Side-chain replacements in an antibody Fv modelled against a Haloarchaeobius winged helix-turn-helix protein

The starting design is an antibody Fv that sits across a helix and a neighbouring loop of a winged helix-turn-helix domain-containing protein from Haloarchaeobius. Nothing here was made or assayed: all structures and binding effects are computed.

Target: MSAHQSFDPPLTQALAYPARVAILGILVERHDERLGASEVATEADLSPSTFHDHRDALIGLGLMEKHDGEGYPSYSLADTEQTAILRELNTVLSRLYAEQEDFSASVEEFVE

Starting design: VH: DVQLQESGPSLVKPSQTLSLTCSVTGDSITSGSWSWIRKFPGNRLEYMGYVSKSGKTYYNPSLKSRISITRDTSKNQYYLDLNSVTTEDTATYYCANGDLEYWGQGTLVTVSA VL: DIVLTQSPATLSVTPGNSVSLSCRASQSVYDYLHWYQQKSHESPRLLIKYVTESMSGIPSRFRGRGRGTRFRLSINSVETEDFGMYFCQQVQEPHSTFGGGTKLEIK

A model of the two together, with the target as the first chain:
């Protein structure tokens, strides 16, 4: 089971699992793609078993969507309000990390 | 309502190419994925491969480079070519959509000298 | 290849009795397993997707269960229209495979 408890804040109940965050990170970066379970697991550095331990919870939260019709199932970031927020957060974090790198590069260039 | 129908020869000689056509009605062939499956004598089913919505193909490794699945969107048809057949390729061949919900009626192809 | 072993090969039953058909996978396929029925002179008919998801129009007497390597299809109170072949299929990866089938026949 999850570490989930009904008294935890909603964010903790949903995301207090490193595996879920790893899966969502892959799906957010590739939000317009449909990926097989093995591909998601590999890119998230998880075993297939760990992916499947969290699959249904992520789908139930409206964070991940399962697709069929291509002969085998594939997964994508869901198209929901909560995933729109996740994509925006990822964009902000990407800018933050880029600013940190630019500062470091500018310092090196200056000292050179 | 999606309907699929196989057509092609019922008898093919060893070493020849087996060529089958699947005619699709009730949906555009470009709106989905399309599969070929065969059933051998003795009731063994084998998934042969598909052509995806985007036109990409997947082929069963056991068929290696002998198989080709193509489509003609203007005729709303897709095709199976199986090269260098042997008597072991004798089977009933089915076309079906990607999630195998809609199947053709099947066509028996016998490979015999 | 993932091997699916169906048992028994033939199951004889009197209409009105219930049966359970077995499908075992050589490795875990999680819940990526479908069930098909094929009656004489007909094409296969998809009954159940992903172990438990009944297709539209499938009688409720058909029920699937299982996960991992062990799966069963139950038919509660078999009707004469149910006789025929039953196949399981794993769809975990593009290289899909089928079980060898169980023939359900009248006793």
């Amino acid at each position: 089971m999850s570490a989930h408890q009904s008294f935890d804040p909603p964010l903790t109940q949903a995301l207090a699992y490193p595996a879920r965050v790893a899966i969502l990170g892959i799906l957010v970066e590739r939000h317009d793609e449909r990926l097989g379970a093995s591909e998601v697991a590999t890119e998230a550095d998880l075993s297939p078993s760990t992916f499947h331990d969290h699959r249904d919870a992520l789908i139930g939260l409206g964070l991940m969507e399962k697709h069929d019709g291509e002969g085998y199932p594939s997964y994508s970031l869901a198209d929901t309000e909560q995933t729109a927020i996740l994509r925006e957060l990822n964009t902000v974090l990407s800018r933050l990390y880029a600013e940190q790198e630019d500062f470091s590069a500018s310092v090196e260039e200056f000292v050179e | 309502d999606v309907q699929l129908q196989e057509s092609g020869p019922s008898l093919v000689k060893p070493s020849q190419t087996l060529s089958l056509t699947c005619s699709v009605t009730g949906d555009s062939i470009t709106s989905g994925s399309w599969s070929w499956i065969r059933k051998f004598p003795g009731n063994r089913l084998e998934y042969m491969g598909y052509v995806s919505k985007s036109g990409k193909t997947y082929y069963n490794p056991s068929l290696k480079s002998r198989i080709s699945i193509t489509r003609d969107t203007s005729k709303n048809q897709y095709y199976l070519d199986l090269n260098s057949v042997t008597t072991e390729d004798t089977a009933t061949y089915y076309c079906a959509n990607g999630d195998l919900e809609y199947w053709g009626q099947g066509t028996l192809v016998t490979v015999s000298a | 290849d993932i091997v699916l072993t169906q048992s028994p090969a033939t199951l004889s039953v009197t209409p009105g009795n219930s049966v359970s058909l077995s499908c075992r996978a050589s490795q875990s396929v999680y819940d990526y397993l479908h069930w098909y029925q094929q009656k004489s002179h007909e094409s296969p008919r998809l009954l159940i997707k992903y172990v438990t998801e009944s297709m539209s129009g499938i009688p409720s007497r058909f029920r699937g269960r299982g996960r991992g390597t062990r799966f069963r299809l139950s038919i509660n109170s078999v009707e004469t229209e149910d006789f025929g072949m039953y196949f399981c299929q794993q769809v975990q990866e593009p290289h899909s495979t089928f079980g060898g089938g169980t023939k359900l026949e009248i006793k």

Numbering is sequential along each chain. Binder residues are marked VH or VL, and unmarked residues belong to the target. CDR-L1 covers the helix bearing P48, S49, H52 and R55. The loop from D68 to P73, flanked by the strand residues K66 and Y75, meets both chains, and the framework residue VL K49 forms a salt bridge with D68. Each step modifies the template, the best design so far.

The first step combines VH Y50->W + VH G98->R. The CDR-H2 tyrosine grazes E70 and Y72, while the CDR-H3 glycine shares a backbone hydrogen bond with G71. Predicted binding is greatly reduced, and the complex cannot be modelled with confidence. Added bulk may crowd the loop, though either replacement could be responsible.

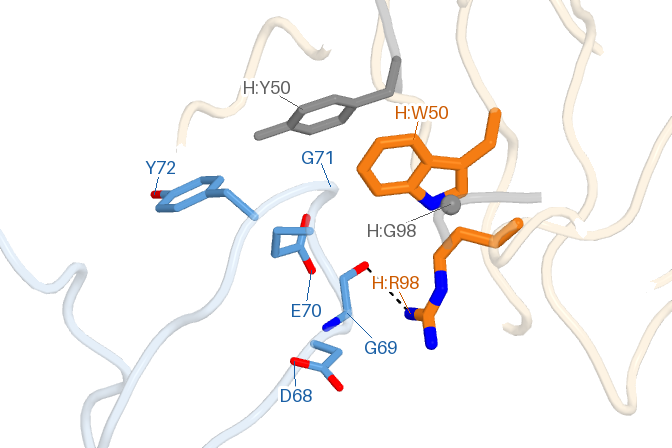
VH Y50->W + VH G98->R beside the target loop from D68 to Y72, with old side chains gray, new ones orange and target residues blue. Each close-up shows one of several predicted models, with close polar atoms joined by dashes; the text follows the consensus of the predictions, so the two can differ.

In VH S33->G + VH S52->T, the first serine, in CDR-H1, rests against E70 and hydrogen-bonds to it, and the second, in CDR-H2, only brushes it. Predicted binding is essentially unchanged. VH G33 makes a backbone hydrogen bond with G69, perhaps offsetting the lost contact, and the threonine stays as peripheral as the serine.

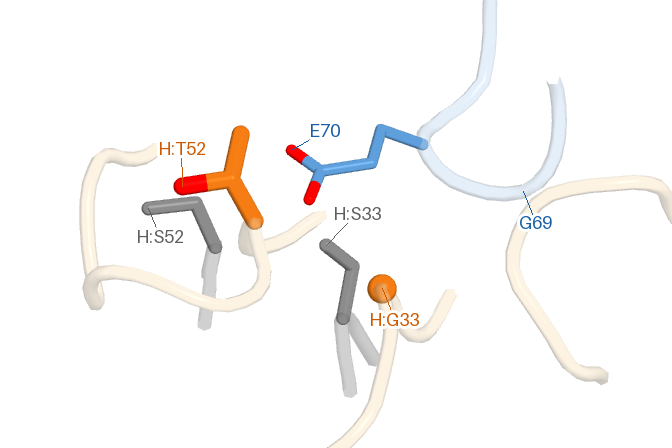
VH S33->G + VH S52->T with G69 and E70.

VL Y50->D + VL P94->L replaces a CDR-L2 ring lying against K66, D68 and P73, and a CDR-L3 proline touching Y72. The variant is a far poorer predicted binder, with no reliable placement. Aspartate gives up the ring's surface and would bring negative charge near D68, but the leucine's share is unknown.

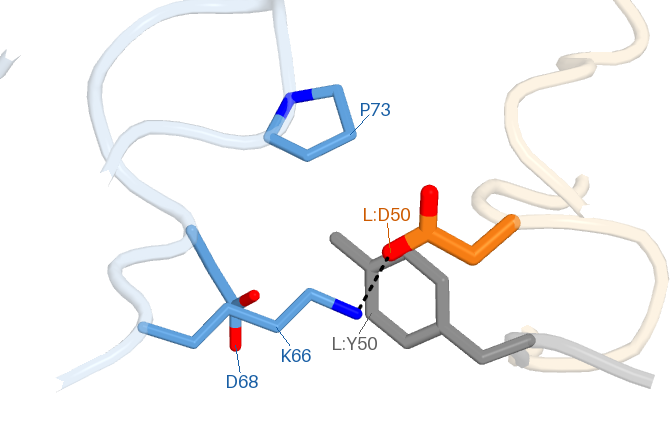
VL Y50->D with K66, D68 and P73.

The same tyrosine, spanning K66, D68 and P73, is changed alone in VL Y50->R. Predicted binding falls sharply, and the binding mode becomes uncertain. Arginine could in principle pair with D68, so the result suggests that tyrosine's fit matters more than an opposite charge.

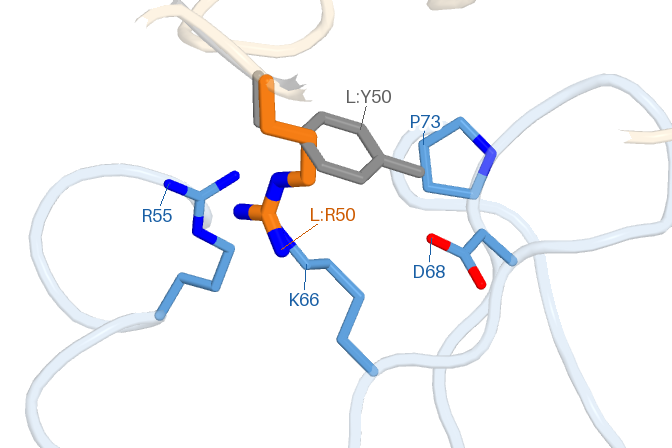
VL Y50->R laid onto the template's pose, with R55, K66, D68 and P73.

VL Y30->E concerns a CDR-L1 tyrosine that lies along P48, S49 and H52 and hydrogen-bonds to the S49 backbone. This is a much poorer predicted binder, for which no convincing complex emerges. A flexible, charged glutamate probably reproduces neither the ring's cover of the helix nor its hydroxyl's bond.

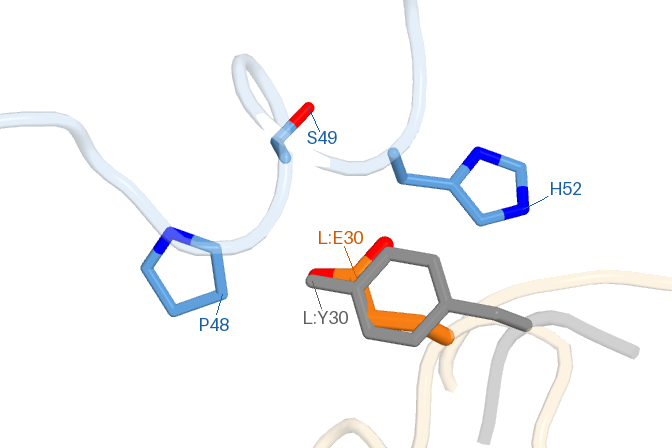
VL Y30->E with P48, S49 and H52.

Next, VL M55->L + VL P94->F pairs a CDR-L2 methionine that has no persistent target contact with the proline against Y72. Predicted binding is strongly reduced, and no dependable pose is found. Phenylalanine may fit badly beside Y72, although an indirect effect of the leucine cannot be excluded.

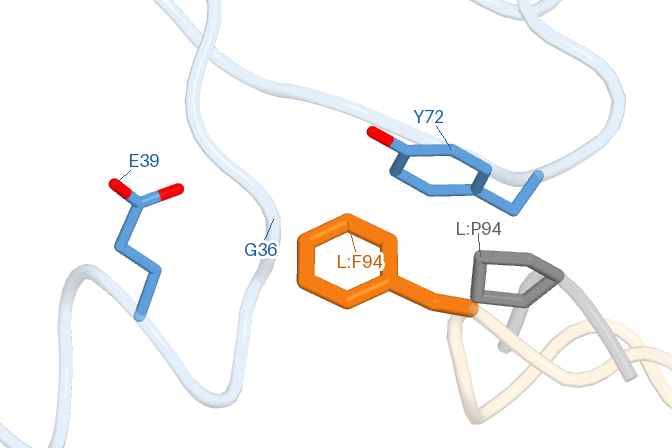
VL P94->F with G36, E39 and Y72.

VL D31->W + VL Y50->H alters a CDR-L1 aspartate, salt-bridged to R55 but close to the like charge of D56, and the tyrosine over K66, D68 and P73. The result is a far poorer predicted binder whose position is unresolved. Losing the charge pair and shrinking the ring are both plausible causes.

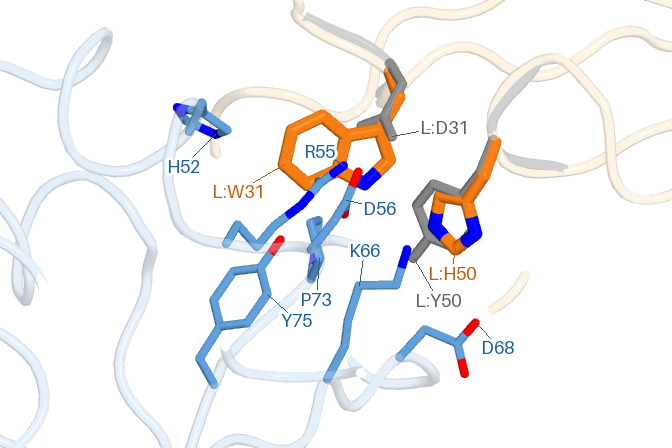
VL D31->W + VL Y50->H laid onto the template's pose, with H52, R55, D56, K66, D68, P73 and Y75.

With VH S33->E + VL Y30->H, the serine bonded to E70 and the tyrosine on P48, S49 and H52 change together. Predicted binding drops steeply, leaving no trustworthy model of the interface. Glutamate would face the like charge of E70, and histidine may be too short to reach the S49 backbone.

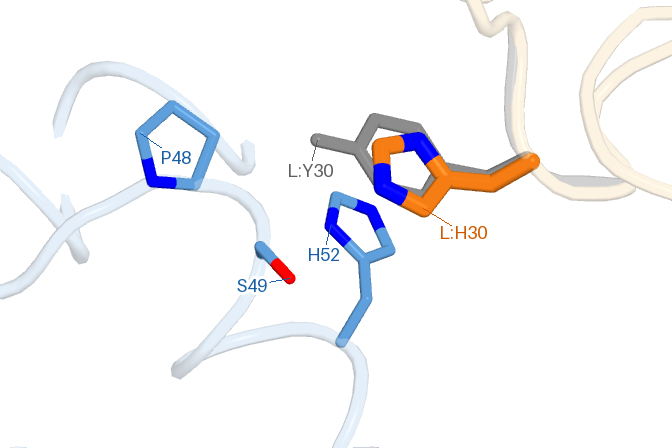
VL Y30->H laid onto the template's pose, with P48, S49 and H52.

VH G32->H adds a side chain at a CDR-H1 position with no stable target contact. Predicted binding is improved, and this variant becomes the template. The histidine makes no lasting contact either, but VH D99 in CDR-H3 now rests on G69 and hydrogen-bonds to the backbones of G69 and G71, while VL D31 is no longer close to D56. The effect appears indirect, perhaps because replacing a flexible glycine settles the neighbouring loops.

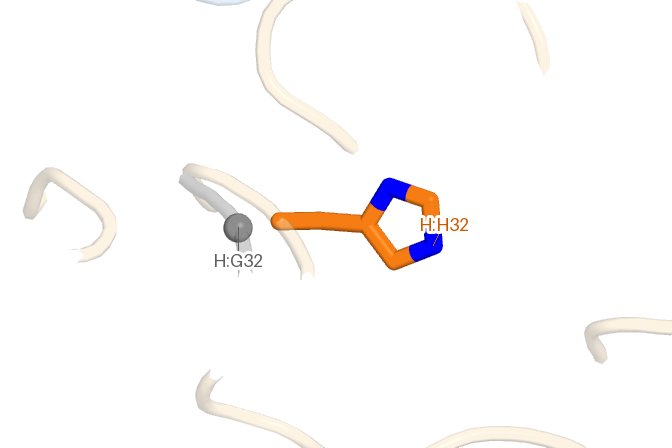
VH G32->H, with no target residue near enough to be drawn.

In CDR-L3, VL E93->D + VL P94->R changes a glutamate that skims S38 and Y72, and the proline against Y72. The pair gives a better predicted binder and is carried forward. The aspartate only grazes Y72, while the arginine lies against it. Arginine's flat, charged end can suit an aromatic ring near acidic residues, which might distinguish it from leucine and phenylalanine, but neither replacement is tested alone.

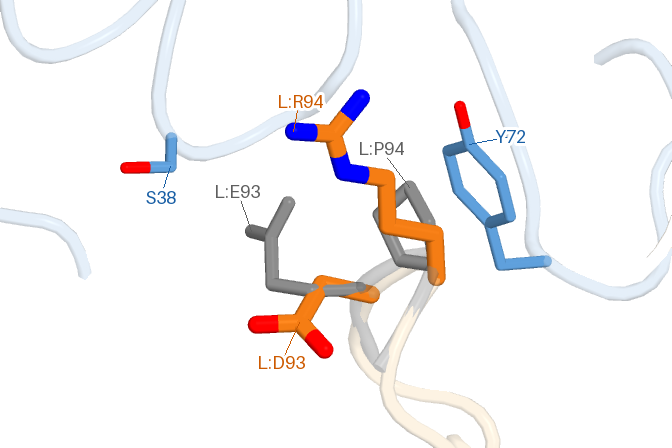
VL E93->D + VL P94->R with S38 and Y72.

VH S33->A + VH S52->N returns to the serine bonded to E70 and the serine at its fringe. Predicted binding is improved, and both replacements enter the template. Alanine keeps the packing without the hydrogen bond. Asparagine now contacts and hydrogen-bonds to E70, and VH Y50 also gains a bond to it. Neutral donors suit a carboxylate, though the gain belongs to the pair and may not rest on these bonds alone.

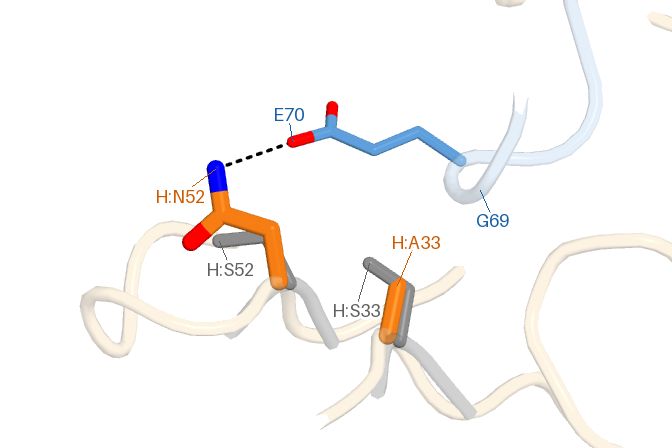
VH S33->A + VH S52->N with G69 and E70.

VH Y50->T removes the tyrosine that now bonds to E70 and leans on Y72. Predicted binding stays about the same, and the template is kept. Threonine hardly reaches E70, and VH N52 loses its bond to that residue as well. These hydrogen bonds therefore seem dispensable, possibly because water can satisfy the glutamate instead.

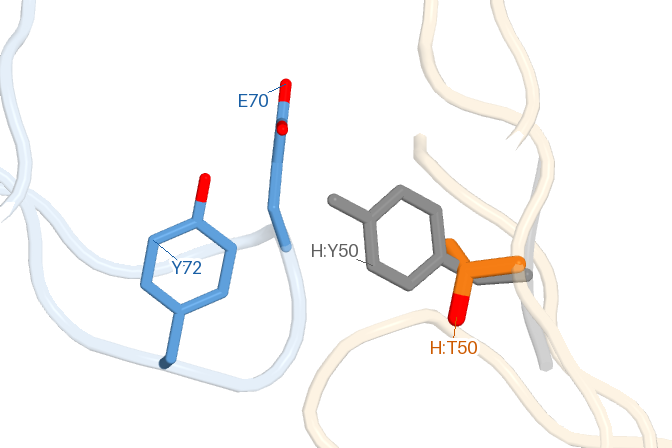
VH Y50->T with E70 and Y72.

VL Y30->F + VL D31->P takes away the hydroxyl bonded to the S49 backbone and the carboxylate paired with R55. A much poorer predicted binder results. Phenylalanine only skims P48 and S49, proline meets H52, and VL Y32 loses its hydrogen bond to H52. New contacts arise, from VL Y32 and VL Q92 to A37 and from VL V91 to Y72, while VH D99 leaves D68. The Fv seems to shift once these polar anchors are gone.

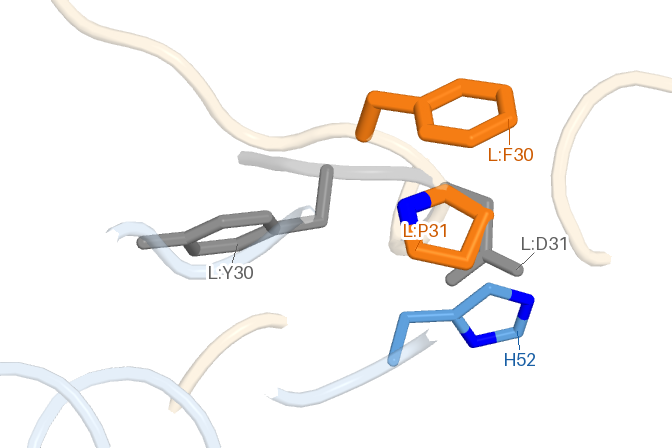
VL Y30->F + VL D31->P beside H52, with the old binder laid onto the new pose.

VL D93->N neutralizes a residue in marginal contact with Y72. There is no appreciable change in predicted binding, so the aspartate stays. Asparagine touches Y72 just as lightly, suggesting that charge matters little here.

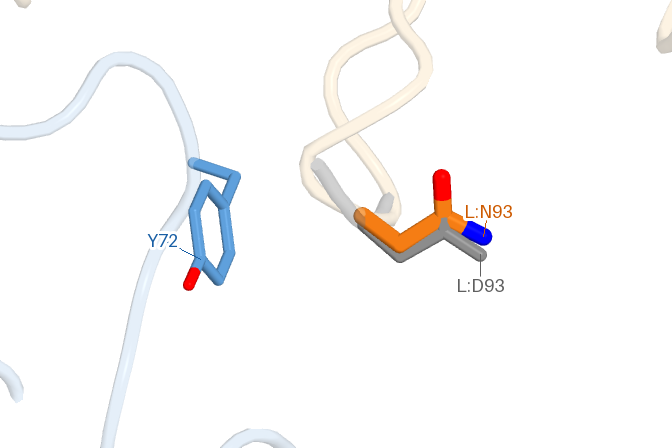
VL D93->N with Y72.

VH Y50->S + VH G98->P involves the tyrosine on E70 and Y72 and the glycine bonded to the G71 backbone. Predicted binding is greatly reduced. Neither new residue holds a target contact, and VH N52 comes away from E70, although VH D99 gains contact with G71. Since threonine is tolerated at VH 50, suspicion falls on the proline, which restricts the backbone and has no amide hydrogen to donate. The serine is not cleared, however.

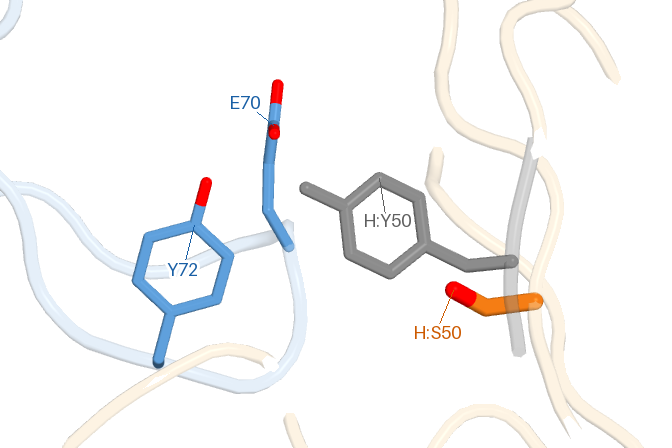
VH Y50->S with E70 and Y72.

In VL Y50->F + VL D93->E, the tyrosine covers K66, D68 and P73 and in this template also hydrogen-bonds to D68, while the aspartate grazes Y72. This variant is a far poorer predicted binder. Phenylalanine keeps the packing but not the bond, and glutamate remains marginal. VL V91 gains contact with P73, but VH Y50 and VH N52 lose their bonds to E70, and VH D99 its bond to G69. The missing hydroxyl is the likelier cause, as earlier templates accommodate glutamate at VL 93.

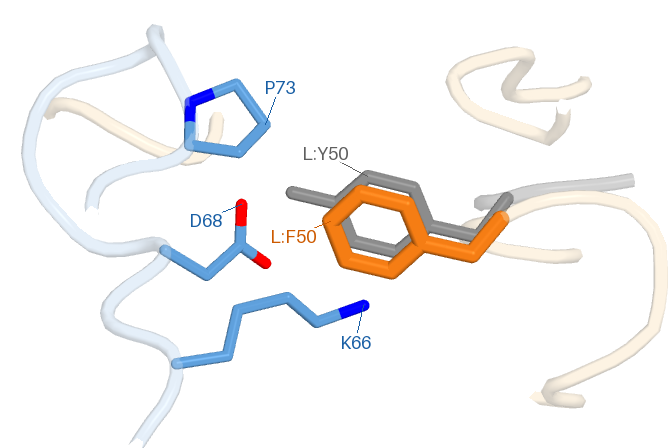
VL Y50->F with K66, D68 and P73.

VL Y30->W + VL Y32->W enlarges two CDR-L1 rings. The first lies on the helix and bonds to S49; the second sits against H52 and P73 and hydrogen-bonds to H52, R55 and Y75. Predicted binding is markedly reduced. VL W30 still covers P48, S49 and H52, VL W32 contacts H52, R55, P73 and Y75, and VL V91 reaches G71, but the tyrosines' hydrogen bonds are all gone. Extra aromatic surface apparently cannot substitute for well-placed hydroxyls.

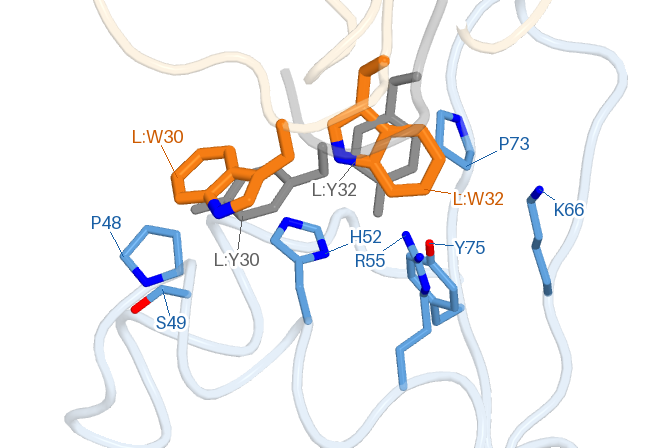
VL Y30->W + VL Y32->W with P48, S49, H52, R55, K66, P73 and Y75.

The best design carries VH G32->H + VH S33->A + VH S52->N + VL E93->D + VL P94->R. It is a far better predicted binder than the starting design, and its interface is modelled with confidence.

Final design: VH: DVQLQESGPSLVKPSQTLSLTCSVTGDSITSHAWSWIRKFPGNRLEYMGYVNKSGKTYYNPSLKSRISITRDTSKNQYYLDLNSVTTEDTATYYCANGDLEYWGQGTLVTVSA VL: DIVLTQSPATLSVTPGNSVSLSCRASQSVYDYLHWYQQKSHESPRLLIKYVTESMSGIPSRFRGRGRGTRFRLSINSVETEDFGMYFCQQVQDRHSTFGGGTKLEIK

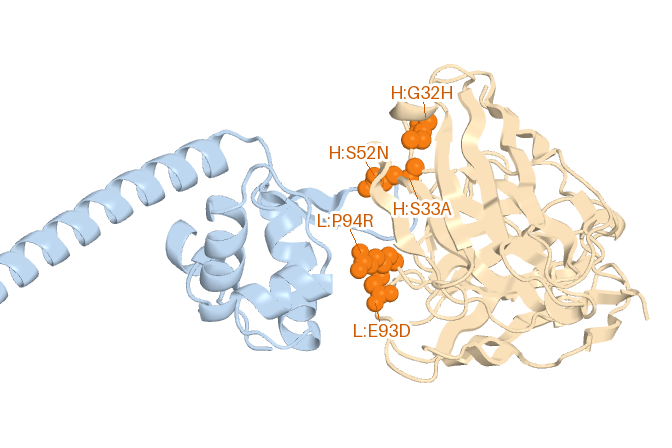
The whole final complex, with the target pale blue, the binder pale orange and side chains that differ from the start as orange spheres.

For this target, the predictions favor tyrosines that both pack and hydrogen-bond: VL Y30 on the helix at S49, VL Y32 among H52, R55 and Y75, and VL Y50 over K66, D68 and P73. They also favor keeping VL D31 opposite R55, although its role, like that of VL Y32, is seen only in paired replacements. The salt bridge from VL K49 to D68 persists but is never varied.

Along the target loop, the preferred arrangement has glycine at VH 98, VH D99 bonded to the backbone, and histidine at VH 32 as indirect support. Small VH A33 with polar VH N52 suits E70, and VL R94, introduced alongside VL D93, suits Y72. There is some latitude at VH 50, which accepts threonine, and at VL 93, which accepts asparagine. The predictions weigh against trading the VL tyrosines for charged residues or other rings and, less conclusively, against arginine or proline at VH 98, an acid at VH 33, and leucine or phenylalanine at VL 94.